# Mutating a minibinder against a SiaC family protein

The target was a SiaC family regulatory phosphoprotein domain-containing protein from Bacteroidota.

Target sequence: MPEKLIIDSTEDTPKVIFDAENKIFQISERSLPENAIGFYESLLNWLTQYSKNPIELTIFDFKLEYFNTASAKQIAKILLILENIGKKKNVVINWYFKKEDADMLSSGTRFSKLINLNFNFAEY

Starting binder sequence: SELEKYKRARRAIFLALLQVKDYSGIHERKPALALEMRALVHANGIDVSNATIDRAVDNVFELLFGPDYRRKQKEQQQQNQ

Modelled complex:
């Protein structure tokens, strides 16, 4: 089980909390990284290592106000790792969207049709 | 079922388009990529129409690459003339 990964947000990069001991898995705020591949590399590496011995129920929260298209590809890669975990253990995606943000809801809905995981959609 | 065939096609398209590295002119390259996706889907033995494949391509394209706002700008300019 990897040590927790905590990344504070910046104006353009999201807050990240990957803490398996406390059962917290969250990406929040905004994702507009100049180098999306570079920013998300540690997240993808962490999740790949976690996938080797995941906890019984992983509840993963996407609480993003906005993400750019480069981030969309990285989110897709995150979801594919989580899908593979879901073959062994229980994984649930909580996809949050602000009231009246039809684009964020639409993006989550499209991912839910592509990824074989249970998605919960929650307004905030 | 037809729904399951569509889902398999859309998933195959999603995985293939996720590998695209160069985004330059991606919306203008879409017709060529759609032809590649038709070939991919048929090579995987998924029996769906080309129209169904093109619809799945549109759906995945918008998710991964965003909408084609340049086309919308052209349409708005033509309406305002």
């Amino acid at each position: 089980m990897p040590e927790k990964l905590i990344i504070d947000s910046t104006e353009d990069t999201p807050k990240v909390i990957f803490d398996a001991e406390n059962k917290i898995f969250q990406i929040s705020e905004r994702s507009l990284p100049e180098n999306a591949i570079g920013f998300y590399e540690s997240l993808l590496n962490w999740l790949t290592q976690y996938s080797k011995n995941p906890i019984e129920l992983t509840i993963f929260d996407f609480k993003l106000e906005y993400f750019n298209t480069a981030s969309a590809k990285q989110i897709a890669k995150i979801l594919l790792i989580l899908e593979n975990i879901g073959k062994k253990k229980n994984v649930v995606i909580n996809w949050y969207f602000k009231k009246e943000d039809a684009d964020m809801l639409s993006s989550g809905t499209r991912f839910s049709k592509l990824i074989n995981l249970n998605f919960n959609f929650a307004e905030y | 079922s037809e729904l399951e065939k569509y889902k398999r096609a859309r998933r195959a398209i999603f995985l293939a388009l996720l590998q695209v590295k160069d985004y330059s002119g991606i919306h203008e390259r879409k017709p060529a990529l759609a032809l590649e996706m038709r070939a991919l889907v048929h090579a995987n033995g998924i029996d769906v129409s080309n129209a169904t494949i093109d619809r799945a391509v549109d759906n995945v394209f918008e998710l991964l690459f965003g909408p084609d706002y340049r086309r919308k700008q052209k349409e708005q300019q033509q309406q305002n003339q």

All structures and binding effects were predicted rather than measured, and may be mistaken.

## Helices 1 and 3 of the binder

The first trial, Q73R in the binder's helix 3, was computed to be neutral. Neither glutamine nor arginine made steady contact with the target. The hydrogen bond to target Lys73 passed from binder Tyr23 to the backbone of binder Leu64, and the starting design remained the current lead.

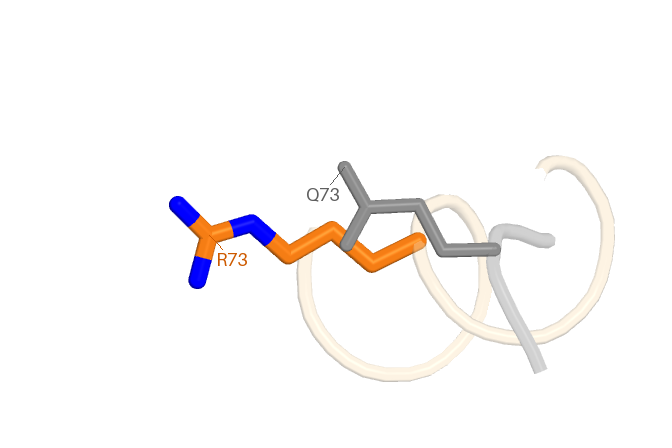
Q73R, with the old side chain gray and the new one orange; target residues, blue where shown, are too distant to appear. Each close-up shows one of several predicted models, with close polar atoms joined by dashes; the text follows the consensus of the predictions, so the two can differ.

R11F+L63M was computed to be strongly unfavorable. In helix 1, binder Arg11 had formed a salt bridge with target Glu83 and a hydrogen bond to the backbone of target Leu114, neither of which a phenyl ring can supply. In helix 3, binder Leu63 had rested against target Ser107, Arg110 and Phe111. The variant could not be placed reliably, so its contacts were unknown.

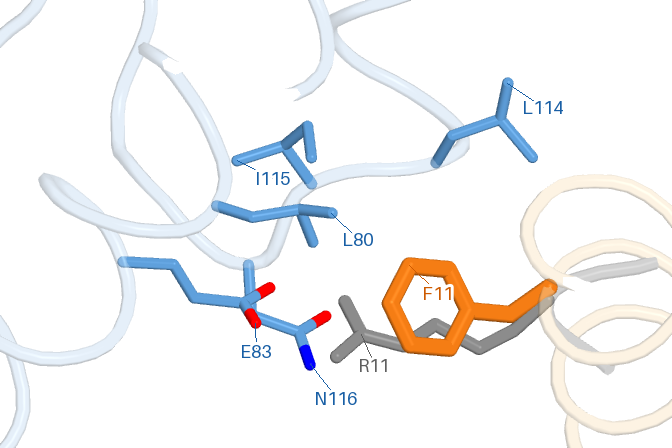
R11F, overlaid on the earlier pose, near target Leu80, Glu83 and Leu114.

A second pairing, L15V+L63M, was also computed to be highly unfavorable, and its binding mode was uncertain. Binder Leu15, in helix 1, had touched target Leu80, which the shorter valine might not reach. Suspicion fell on the flexible methionine shared with the previous trial, but it was never tested alone.

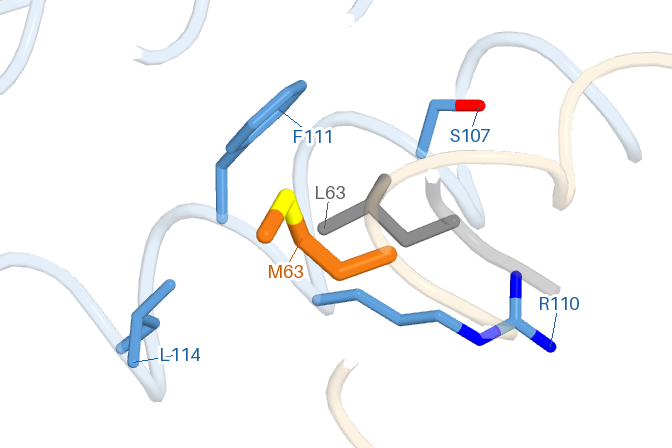
L63M beside target Ser107, Arg110, Phe111 and Leu114.

For L18F+L63Y, the computed effect was again very unfavorable, with no dependable placement. Binder Leu18, in helix 1, had lain against target Lys73 and Ala76. Aromatic rings may have been too bulky for either or both leucine sites.

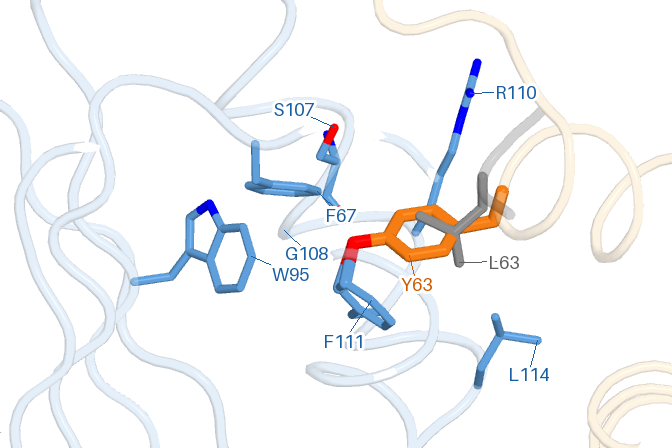
L63Y among target residues including Phe67, Trp95, Arg110 and Phe111.

## Along helix 3

E62D was computed to make little difference. Binder Glu62 had leaned on target Arg110 and formed a salt bridge with it. The shorter aspartate preserved the bridge, which probably explained the tie, and the current lead stood.

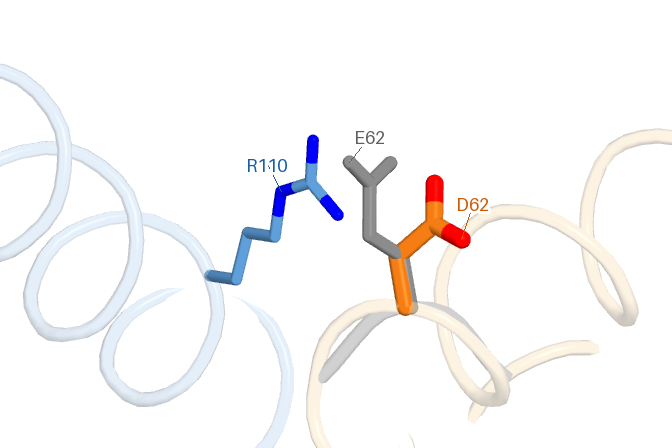
E62D beside target Arg110.

P67A was computed to be favorable and was carried forward. Binder Pro67 had lacked a steady partner, whereas alanine nestled against Asn68 in a target loop. Binder Phe65 now touched target Thr69, and binder Asp68 gained hydrogen bonds to that threonine. Proline restricts the backbone and has no amide hydrogen, so its removal plausibly let this stretch settle against the loop. The salt bridge from binder Glu62 to target Arg110 was lost, however.

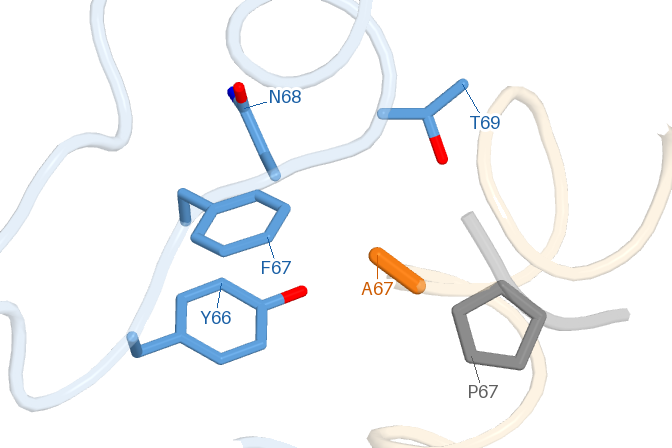
P67A, with the old binder overlaid on the new pose, near target Tyr66, Phe67, Asn68 and Thr69.

With K74R, the computed result was essentially unchanged, and the mutation was not kept. Both lysine and arginine formed a salt bridge with target Asp103. An added hydrogen bond from binder Arg71 to target Tyr66 brought no evident benefit.

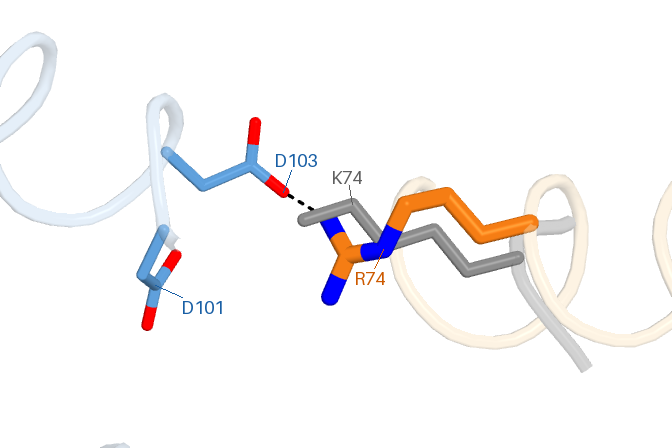
K74R near target Asp101 and Asp103.

R71A was computed to be unfavorable. Binder Arg71 had lain against target Tyr66, while alanine made no lasting contact. A long arginine side chain can cover an aromatic ring, and losing that cover was the likely cost.

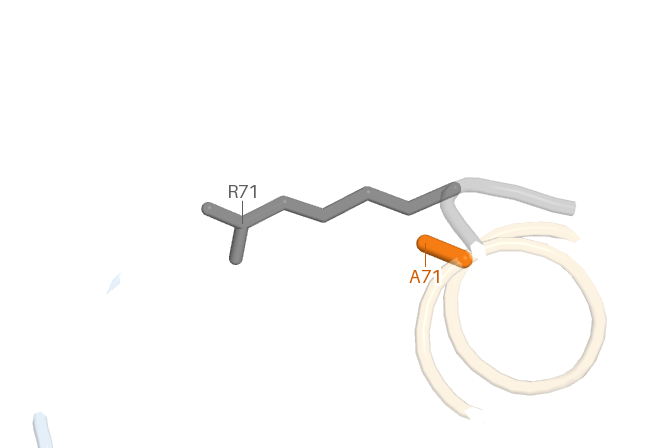
R71A, with the old binder overlaid on the new pose and no target residue near enough to show.

The combination E62Y+D68N was computed to be unfavorable too. Binder Tyr62 stayed against target Arg110 and added a hydrogen bond to target Asp103, but binder Arg70 and Lys74 lost their salt bridges to that aspartate. Binder Asp68 had hydrogen-bonded to target Tyr66 and Thr69, whereas its neutral replacement only grazed target Asn68 and Thr69. Either disruption could have been responsible.

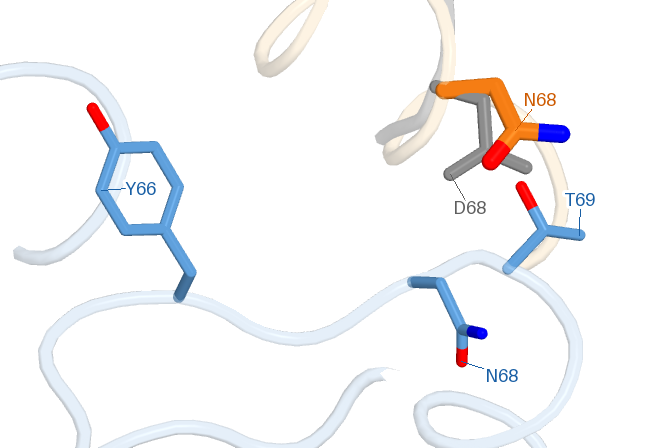
D68N beside target Tyr66, Asn68 and Thr69.

Tried again with P67A in place, E62D was computed to be favorable and entered the current lead. Binder Glu62 had by now only touched target Arg110, and aspartate restored the salt bridge. The same mutation had earlier merely replaced an existing bridge, which may explain the different outcomes. Target Thr69 also gained a contact with binder Tyr23 and a hydrogen bond with the backbone of binder Ala67. These gains apparently outweighed two costs: binder Lys74 lost its bridge to target Asp103, and binder Arg70 approached the like-charged target Arg110.

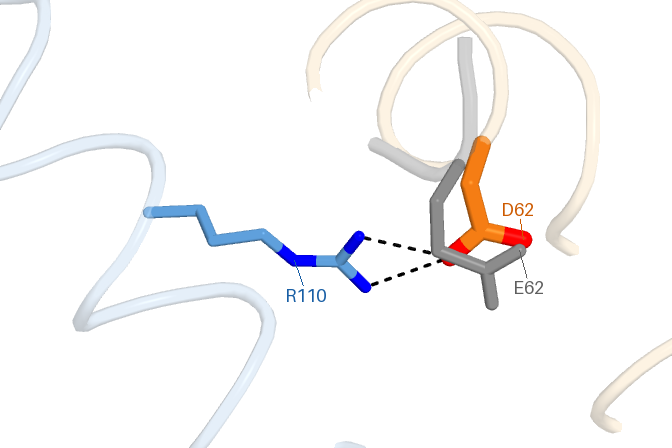
E62D and the neighboring target Arg110.

## The binder's loop and the hydrophobic face

G25T was computed to be neutral and was left behind. This binder loop position had no steady target contact as glycine or threonine. Nearby, binder Tyr23 parted from target Thr69 at no apparent cost.

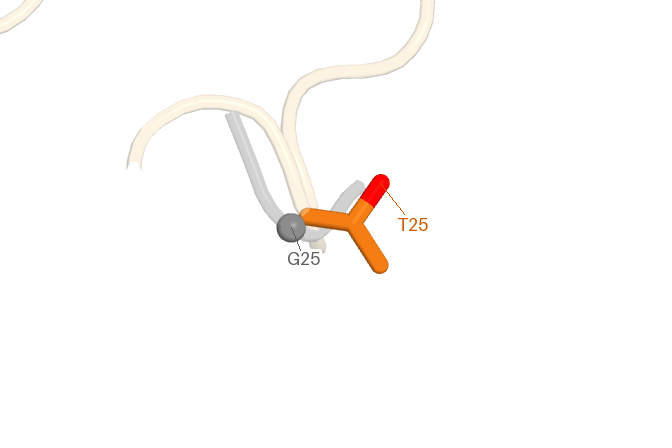
G25T, with no target residue close enough to show.

The computed effect of Y23W+L64Y was strongly unfavorable. Binder Trp23 met target Thr69 and Lys73 as tyrosine had, and binder position 64, in helix 3, still only brushed target Thr69, Ala72 and Ala76. Elsewhere, binder Leu18 lost its backbone hydrogen bond to target Lys73 and traded target Ala76 for Lys77, while binder Ala67 left target Asn68. One or both larger side chains may have nudged the binder out of position.

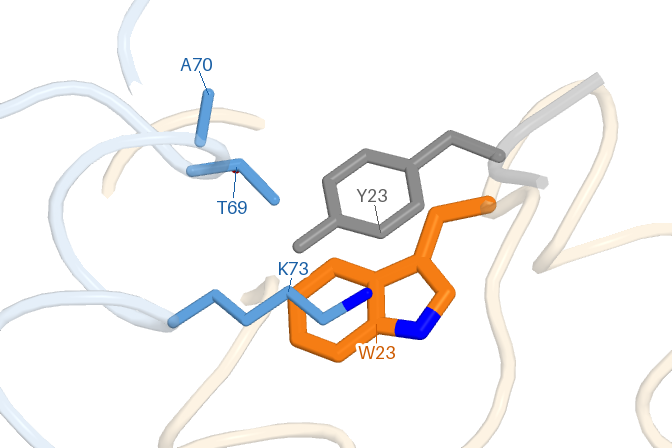
Y23W near target Thr69, Ala70 and Lys73.

F14W, in helix 1, was computed to be highly unfavorable. Binder Phe14 had occupied a hydrophobic patch of target Ala76, Leu80, Leu114 and Ile115. Tryptophan touched the same residues, so the contacts did not explain the drop, although its larger ring may have fitted poorly.

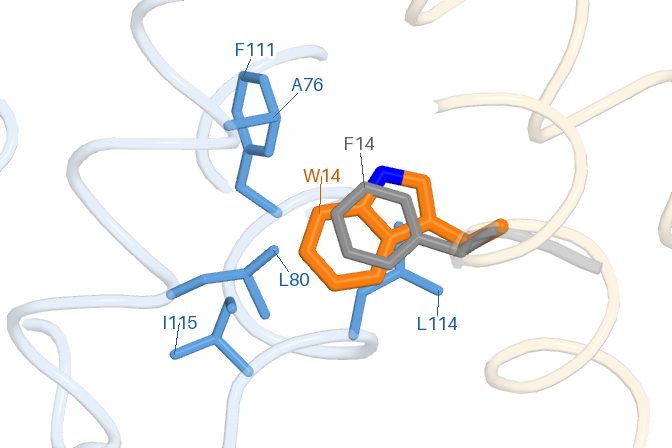
F14W among target Ala76, Leu80, Phe111, Leu114 and Ile115.

Together, A34K+N59F were computed to be favorable, and both joined the current lead. Binder position 34, in helix 2, had no steady target contact before or after. In helix 3, binder Phe59 kept the backbone hydrogen bond that asparagine had made to target Arg110, and added packing against target Arg110, Lys113 and Leu114. The close approach of binder Arg70 to target Arg110 also disappeared. A phenyl ring suits leucine and the hydrocarbon stems of basic residues, offering a plausible explanation, but neither mutation was tested separately.

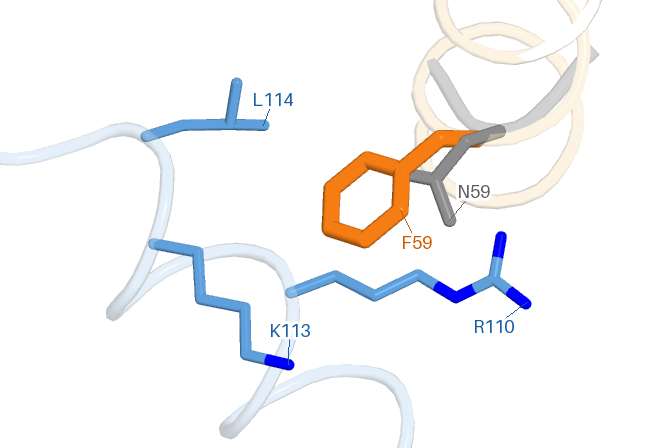
N59F beside target Arg110, Lys113 and Leu114.

F14M was computed to be unfavorable. Of the patch that binder Phe14 had covered, methionine reached only target Leu114. Despite some new packing elsewhere, hydrogen bonds from binder Ala67 to target Thr69 and from binder Asp68 to target Tyr66 were lost. Taken with F14W, this suggested that the patch selected for phenylalanine's shape as well as its hydrophobicity.

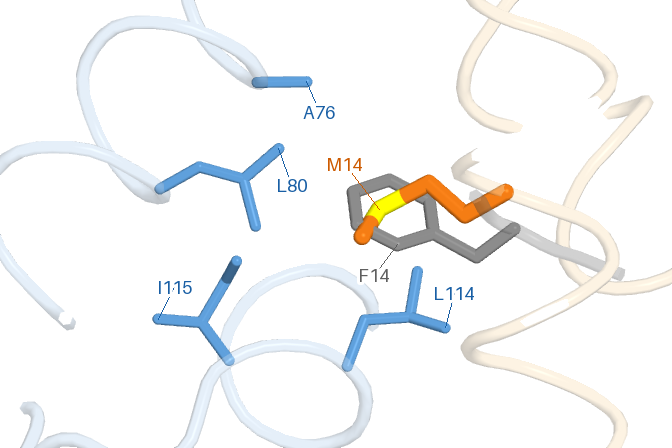
F14M near target Ala76, Leu80, Leu114 and Ile115.

For R11V+R70M, the outcome was computed to be very unfavorable. Binder Val11 gave up arginine's salt bridge to target Glu83 and its hydrogen bond to the backbone of target Leu114, scarcely reaching that leucine. Binder Met70, in helix 3, only skimmed target Asp103, which arginine had both touched and paired with by charge. Each mutation removed a positive partner from an acidic target residue, so both may have contributed.

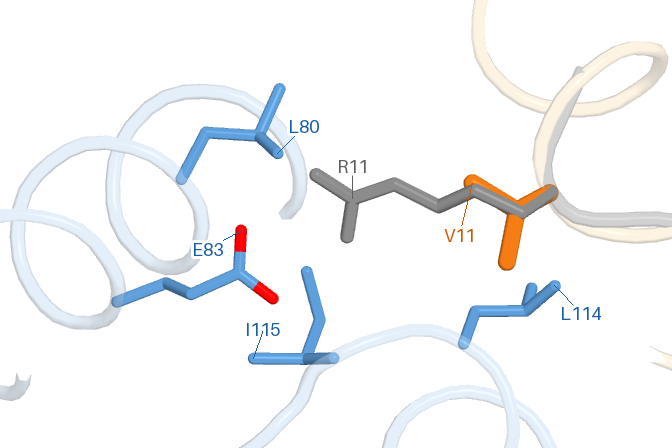
R11V near target Leu80, Glu83, Leu114 and Ile115.

L18K was computed to be unfavorable. Binder Leu18 had packed against target Lys73 and Ala76, with its backbone hydrogen-bonded to that lysine. Binder Lys18 lost these contacts and touched target Leu80 instead. A positive charge probably sat poorly between a target lysine and a nonpolar surface.

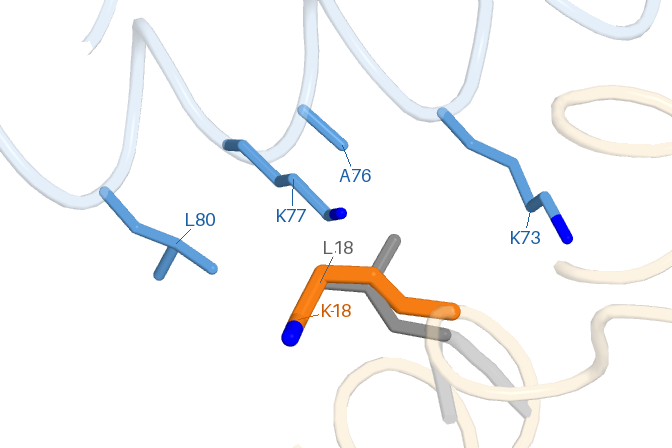
L18K among target Lys73, Ala76, Lys77 and Leu80.

## The whole interface

The best design carried A34K+N59F+E62D+P67A. It was computed to be far more favorable than the start, with a confidently predicted interface.

Final binder sequence: SELEKYKRARRAIFLALLQVKDYSGIHERKPALKLEMRALVHANGIDVSNATIDRAVDFVFDLLFGADYRRKQKEQQQQNQ

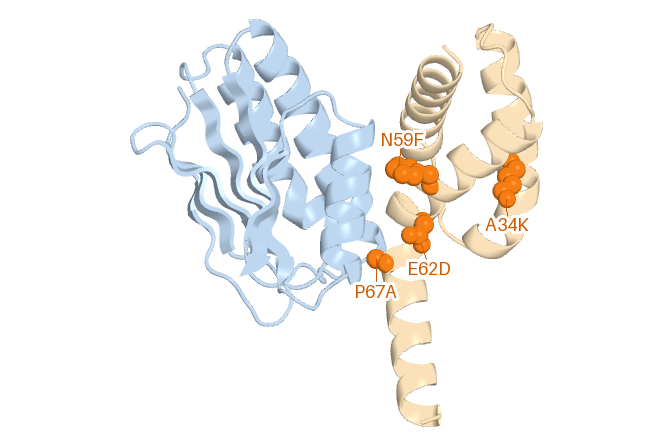
The final complex, with the target pale blue, the binder pale orange and the side chains changed from the start as orange spheres.

The predictions favored a binder that covered the target's hydrophobic patch from helix 1, using phenylalanine at 14 flanked by leucines at 15 and 18. Beside them, binder Arg11 paired with target Glu83, and binder Arg10 hydrogen-bonded to the backbone of target Lys113. On helix 3, the preferred design surrounded target Arg110 with an aromatic ring at binder position 59, a short acid at 62 and leucine at 63. Binder Ala67, Asp68 and Arg71 engaged the target loop from Tyr66 to Thr69, while binder Arg70 paired with target Asp103.

In the binder, the predictions argued against proline at 67, tryptophan or methionine at 14, lysine at 18 and alanine at 71. Replacing Leu63, enlarging residues 23 and 64, or removing the charge at 11, 68 or 70 also looked best avoided, though that evidence came only from paired mutations.